A tyrosine set among the leucines and charged side chains of a helix is the landmark of this site on ZapA, a cell division protein from Pectinatus. The binder is a 121-residue nanobody. All structures and binding effects here are computed rather than measured.

Target sequence: MENKLTIDIYGEQYPIKGDVDIEYMKELADVVDTKMRELVKKNQYLPIQRIGVLTALHLADDYFRLKKDYDDLIKLLDK

Starting nanobody: EVQLVESGGGLVQPGRSLTLSCAASGFPVSLSIMTWYRQAPGKQRELVAFISGNRPYYADSVKGRFTISRDNAKNSIYLQMNSLRPEDTALYYCAARRPAGLARGENYDYWGQGTQVTVSS

Computed backbone of the complex, before any changes:
């Protein structure tokens, strides 16, 4: 079933369309918004577009770290 | 500030049940790998269960008896322990494996203080 949702990230609105869980998308928006706010504090004169790219890089790194952590945990379960 | 607070431990007879709770703050449990570990006296800490996304995983020694679950609204995870045995006696720890949404310098593994489960007659 296709849903429409407008999420707010760092003061900007993004329409989302698709088969998506609304509460899940809100959680994703909160994660992105939080990361952007942290990076703005450390990079206070960078344009928001560059903060966006930097946020994406940090989240990509988190993804690879989580994948490694998941793989390690699977190994610990004797499987 | 990241905090994990376990509760629900106690002394129970073999065959009985307990539910452990772990309340998290400072990060979303829904976007993190959340784990339960246990450590009996004189033994190494062992992984009991973890939940990644909506999928639970269990050590063979507890499979079929224990259930890990997540409540995103309370930002908490649980361990339902059924058919408890004396060998389940341990200090049970909740842990977050490098939780999502934290700053780079704060992206470590975080542990609770543990809650004691004692299964004895």
């Amino acid at each position: 079933m296709e849903n429409k949702l407008t999420i707010d990230i760092y003061g900007e609105q993004y329409p989302i369309k698709g088969d998506v869980d609304i509460e899940y998308m809100k959680e994703l928006a909160d994660v992105v918004d939080t990361k952007m706010r942290e990076l703005v504090k450390k990079n206070q004169y960078l344009p928001i577009q560059r903060i966006g790219v930097l946020t994406a890089l940090h989240l990509a790194d988190d993804y690879f770290r989580l994948k490694k952590d998941y793989d390690d945990l699977i190994k610990l379960l004797d499987k | 500030e990241v905090q994990l607070v376990e509760s629900g431990g106690g002394l129970v007879q073999p065959g009985r049940s307990l539910t452990l709770s772990c309340a998290a703050s400072g990060f979303p449990v829904s976007l993190s790998i959340m784990t339960w570990y246990r450590q009996a006296p004189g033994k190494q800490r062992e992984l009991v269960a973890f939940i990644s996304g909506n999928r639970p995983y269990y050590a063979d020694s507890v499979k079929g008896r224990f259930t890990i679950s997540r409540d995103n609204a309370k930002n908490s995870i649980y361990l339902q322990m059924n058919s408890l045995r004396p060998e389940d006696t341990a200090l049970y720890y909740c842990a977050a494996r490098r939780p999502a949404g934290l700053a780079r310098g704060e992206n470590y593994d975080y542990w609770g203080q543990g809650t004691q489960v004692t299964v004895s007659s």

Numbering is sequential, not by an antibody scheme, and residues are the nanobody's unless assigned to ZapA. At the start, Phe50, Ser52 and Tyr57 of CDR2 gather around that tyrosine, ZapA Tyr70, while framework Leu47 meets the nearby leucines. Each mutant is compared with the parent, the best design so far.

What do F50M in CDR2 and G101M in CDR3 do?

Result: The pair is predicted to weaken binding. Phe50 lies against ZapA Tyr70, Leu73, Ile74 and Leu77, whereas Gly101 has no stable partner. Flexible methionine may cover that patch less well than a ring, but the mutant cannot be placed reliably.

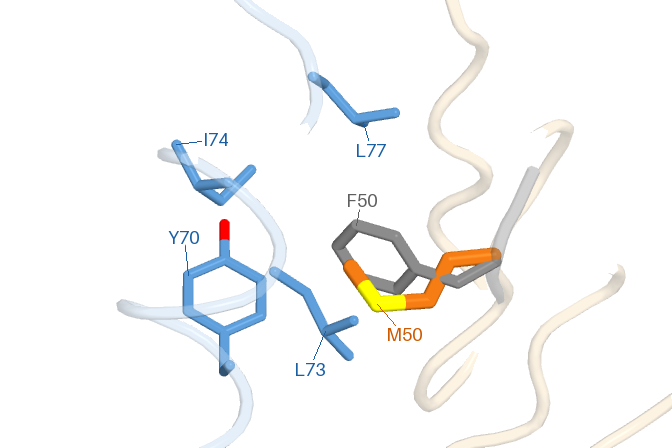
F50M on the parent's pose beside ZapA Tyr70, Leu73, Ile74 and Leu77, with the old side chain gray, the new orange and target residues blue. In every panel, a dashed line is a polar contact in that particular model; some don't hold up in repeat predictions, and the text doesn't count them.

How does CDR3 take G101N with R104I?

Result: Weaker binding is predicted, with no dependable pose. Arg104 grazes ZapA His58 and Asp61, so isoleucine may forfeit a loose charge attraction, though the loss of glycine's flexibility could also matter.

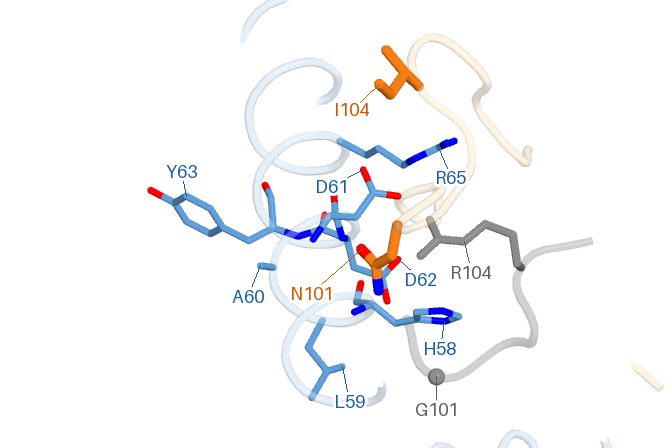
G101N and R104I on the parent's pose near ZapA His58, Asp61 and Asp62.

What about R97N, A103F and R104Y, all in CDR3?

Result: Binding is predicted to weaken. Arg97 forms a salt bridge with ZapA Asp69, which neutral asparagine cannot keep. The effect of the two added rings is unclear, since the mutant's placement is uncertain.

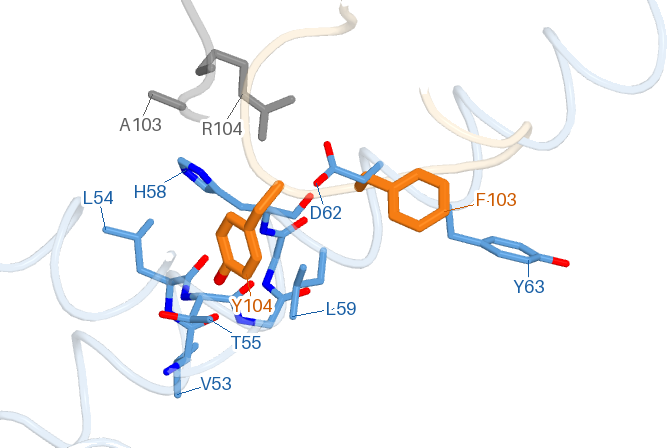
R104Y and A103F on the parent's pose near ZapA His58, Leu59 and Asp62.

How does P28I in CDR1 fare with R97S and G101K in CDR3?

Result: These mutations are predicted to weaken binding, and the complex is poorly defined. Pro28 only brushes ZapA Val31, so losing the Arg97 bridge to ZapA Asp69 is a plausible cause, though not an isolated one.

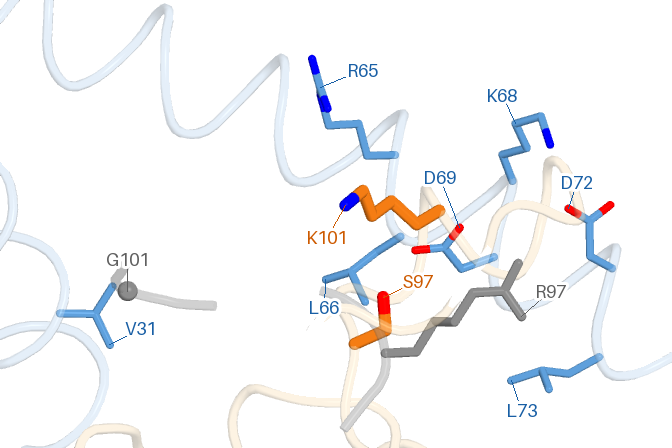
R97S and G101K on the parent's pose near ZapA Arg65, Leu66 and Asp69.

What follows from G101V and R104W in CDR3?

Result: Predicted binding weakens. Neither original residue holds ZapA firmly, and the mutant has no trustworthy pose, so contacts leave the decline unexplained.

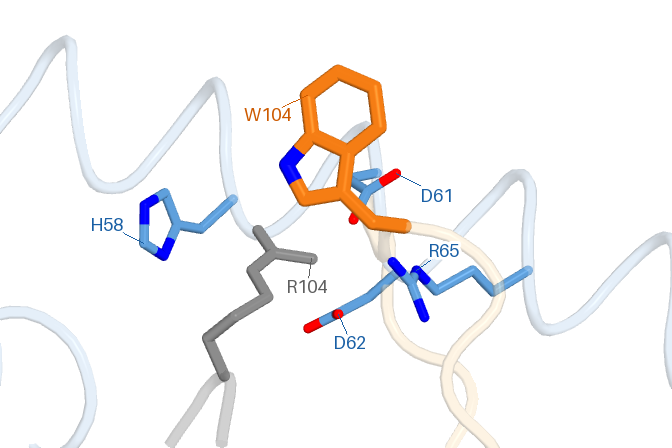
R104W on the parent's pose near ZapA His58, Asp61, Asp62 and Arg65.

What if L31Y in CDR1 accompanies R98N in CDR3?

Result: The combination is predicted to weaken binding. Leu31 rests on ZapA Val31, while Arg98 has no consistent contact. Tyrosine may be too bulky for that spot, but the modelled complex is too uncertain to tell.

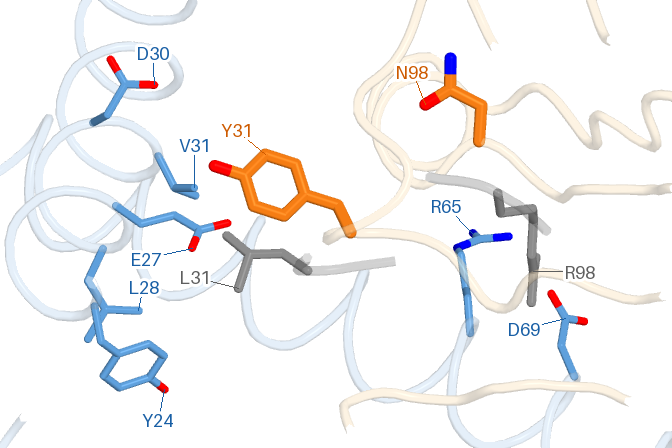
L31Y and R98N with ZapA Tyr24, Val31, Arg65 and Asp69.

How do T35F in CDR1 and Y58L in CDR2 compare with the parent?

Result: They are expected to weaken binding. Thr35 and Tyr58 just reach ZapA Leu73 and Leu77, respectively. More hydrophobic side chains yield no convincing pose, perhaps because a ring at position 35 crowds the interface.

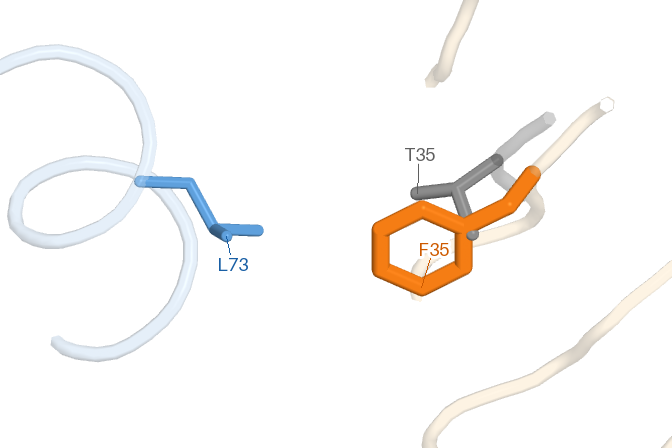
T35F beside ZapA Leu73.

And T35W in CDR1 with R98Y in CDR3?

Result: The prediction is weaker binding, without a settled pose. Both large rings tried in place of Thr35 accompany a decline, suggesting little room beside ZapA Leu73, although neither is tested alone.

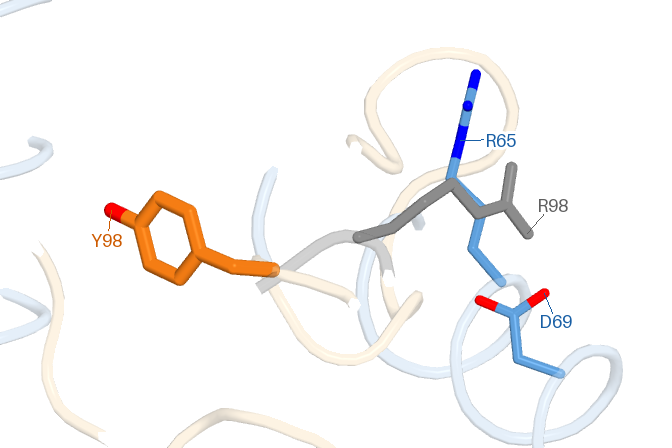
R98Y on the parent's pose near ZapA Arg65 and Asp69.

What comes of S30R in CDR1 and G101A in CDR3?

Result: This mutant is predicted to strengthen binding and becomes the parent. Where Ser30 hydrogen-bonds to ZapA Glu27, the longer, positive Arg30 forms salt bridges with ZapA Asp21 and Glu27 and leans on ZapA Tyr24. Ala101 gains a backbone hydrogen bond to ZapA Asp62, while Leu31 leaves ZapA Val31. Either mutation could supply the gain.

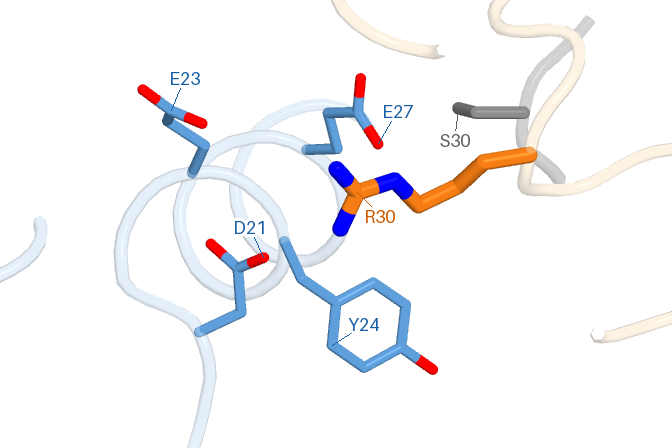
S30R with ZapA Asp21, Glu23, Tyr24 and Glu27.

What is the effect of R55E in CDR2 with A100P in CDR3?

Result: Binding is predicted to strengthen, and both mutations carry forward. Position 55 has no steady partner before or after, and position 100 loses a backbone hydrogen bond to ZapA Asp62. Elsewhere, Leu31 settles against ZapA Glu27 and Leu28. The benefit may be indirect, for instance through proline stiffening the loop.

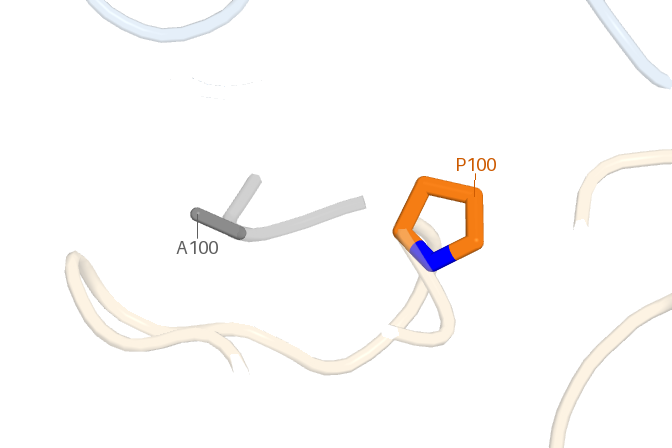
A100P, with the previous nanobody laid onto the new pose and no ZapA residue near enough to draw.

How does this parent respond to Y57K in CDR2 and Y108R in CDR3?

Result: The pair is predicted to weaken binding. Tyr57 touches ZapA Tyr70 and Ile74 and hydrogen-bonds to the former; lysine keeps only the isoleucine contact. Previously unengaged, position 108 now bridges to ZapA Asp69, and Pro99 and Pro100 gain packing, but Leu31 loses ZapA Tyr24, Glu27 and Leu28. The losses apparently outweigh the gains.

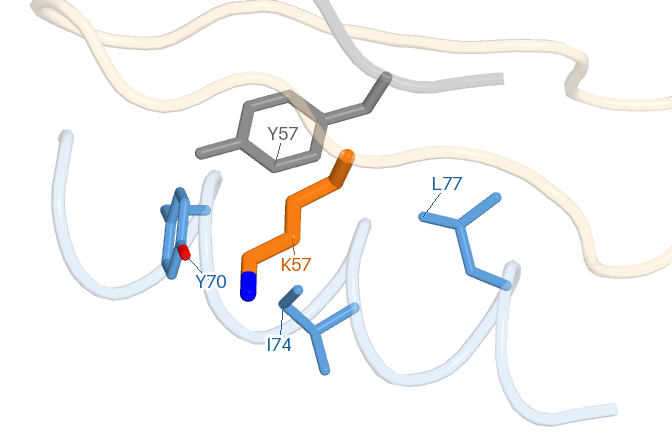
Y57K beside ZapA Tyr70, Ile74 and Leu77.

What happens with F50W in CDR2 and N107K in CDR3?

Result: Predicted binding weakens sharply, and no reliable pose emerges. Asn107 merely skims ZapA Asp62, so suspicion falls on tryptophan, which may overfill the hydrophobic patch that Phe50 occupies.

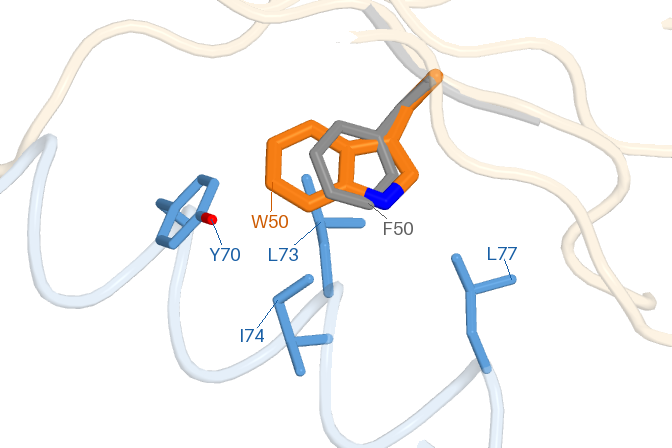
F50W on the parent's pose against ZapA Tyr70, Leu73, Ile74 and Leu77.

What if Y57K is paired with R98V in CDR3?

Result: Binding is predicted to stay about the same, so the parent stands. Lys57 again lacks the contacts with ZapA Tyr70. In this parent Arg98 lies along ZapA Arg65, Leu66 and Asp69, bonding to the first's backbone and bridging to the last, whereas Val98 only grazes the leucine. Removing a positive charge beside ZapA Arg65 may compensate, as may new contacts from Pro100, Ala101 and Leu102, despite reduced Leu31 packing.

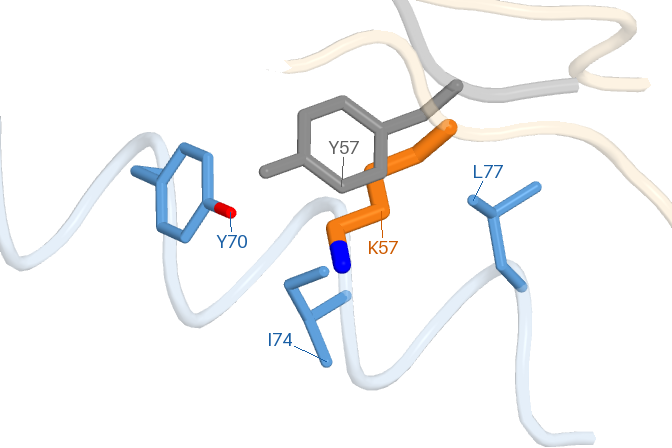
Y57K with ZapA Tyr70, Ile74 and Leu77.

How does CDR2 take F50Y, S52V and Y57I together?

Result: They are predicted to weaken binding greatly. All three original residues contact ZapA Tyr70, so an added hydroxyl and two branched side chains may spoil the fit around it. With the pose unresolved, no single mutation can be blamed.

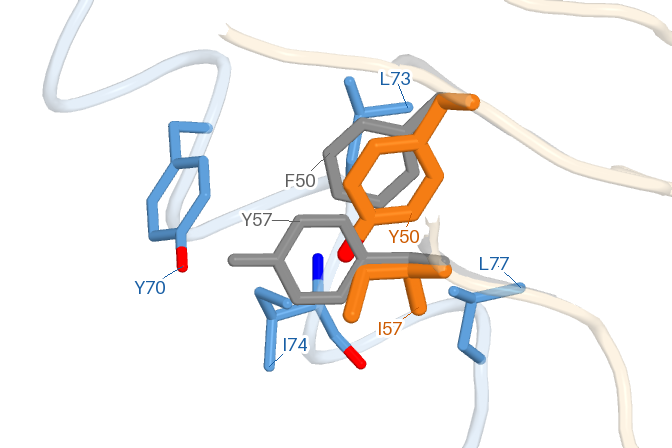
F50Y and Y57I on the parent's pose against ZapA Tyr70, Leu73, Ile74 and Leu77.

What about R30V in CDR1 with A103K and R104E in CDR3?

Result: Much weaker binding is predicted, with no credible placement. Valine cannot reproduce the Arg30 salt bridges to ZapA Asp21 and Glu27. That seems the likeliest cost, since Ala103 and Arg104 only brush ZapA Glu38, and Arg104 also ZapA Lys42.

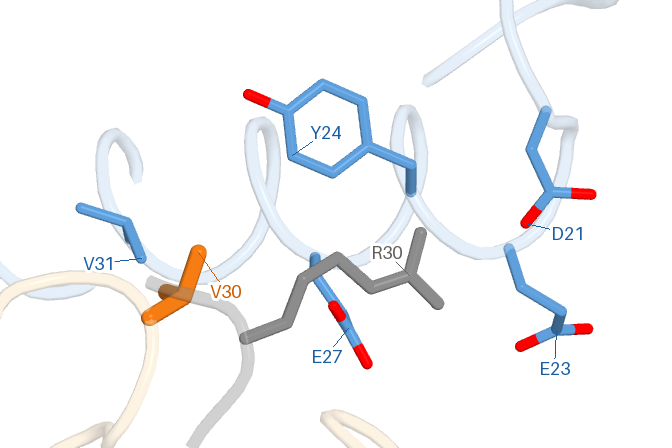
R30V with ZapA Asp21, Tyr24 and Glu27.

What do R97I, R98V and D109R do in CDR3?

Result: The trio is predicted to strengthen binding and is kept. Asp109 sits near the like-charged ZapA Asp69, and arginine turns that likely repulsion into a salt bridge. Val98 gives up the Arg98 bridge to the same aspartate but removes a positive charge beside ZapA Arg65. Arg97 makes no bridge in this parent, and isoleucine preserves its packing on ZapA Asp69. Arg30 and Pro100 gain contacts, while Ile33 loses ZapA Leu66. Better charge placement plausibly explains the gain.

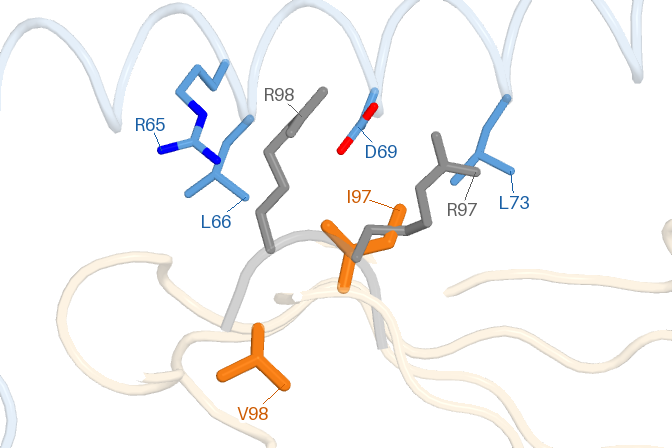
R98V and R97I with ZapA Arg65, Leu66, Asp69 and Leu73.

How do Y57K and Y108R fare on this parent?

Result: Here they are predicted to strengthen binding, and both are retained. Lys57 keeps only ZapA Ile74. Tyr108, now lying along ZapA Arg65, Leu66 and Asp69 and hydrogen-bonding to the aspartate, gives way to an arginine that forms a salt bridge there. Ile33 and Ile97 gain packing, while Arg30, Leu31 and Pro100 lose some. The same pair fared worse earlier, so its value appears to depend on the remodelled CDR3.

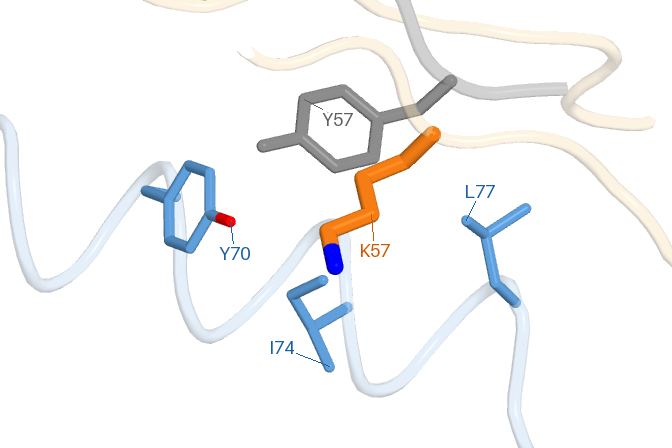
Y57K near ZapA Tyr70, Ile74 and Leu77.

What follows from P100L and A101G in CDR3?

Result: Binding is predicted to weaken. Pro100 nestles against ZapA Asp62 and Arg65, but leucine keeps only the arginine. Gly101 retains the backbone hydrogen bond to ZapA Asp62, so lost packing or a looser loop may be responsible.

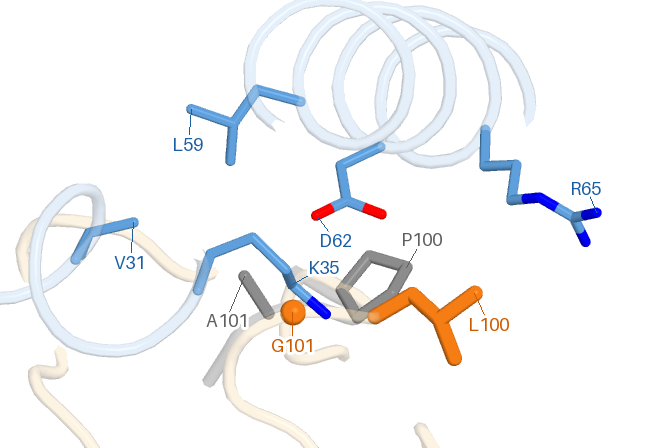
A101G and P100L with ZapA Leu59, Asp62 and Arg65.

The best design overall carries S30R, R55E, Y57K, R97I, R98V, A100P, G101A, Y108R and D109R. It is predicted to bind far better than the start, with moderate confidence in the modelled interface.

Final nanobody: EVQLVESGGGLVQPGRSLTLSCAASGFPVRLSIMTWYRQAPGKQRELVAFISGNEPKYADSVKGRFTISRDNAKNSIYLQMNSLRPEDTALYYCAAIVPPALARGENRRYWGQGTQVTVSS

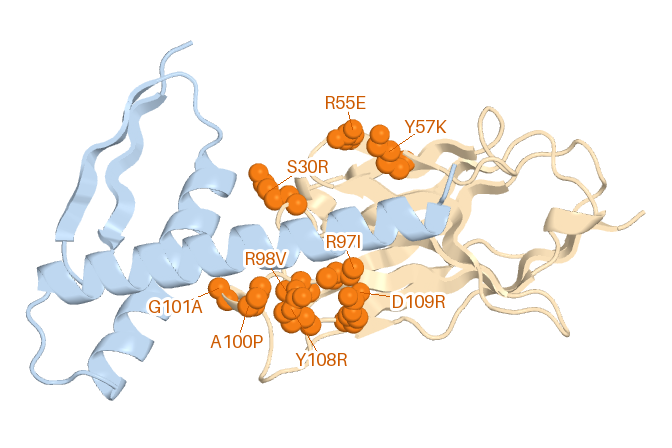
The final complex, with ZapA pale blue, the nanobody pale orange and side chains that differ from the start as orange spheres.

The predictions favor a hydrophobic core, with Ile33, Leu47, Phe50 and Ile97 covering the ZapA helix from Leu66 to Leu77. Small Ser52 rests against ZapA Tyr70, which hydrogen-bonds to Glu55 in the final model. Around this core, they favor positive side chains facing acidic ones: Arg30 toward ZapA Asp21 and Glu27, and Arg108 and Arg109 toward ZapA Asp69. Proline at 100 and alanine at 101 suit the approach to ZapA Asp62.

They disfavor replacing Phe50, placing large rings at position 35, removing Arg30, or leaving ZapA Asp69 without a positive partner nearby, though each lesson comes from mutants with several changes. Context matters too: Lys57 and Arg108 are favored as a pair only after the charges in CDR3 have been rearranged.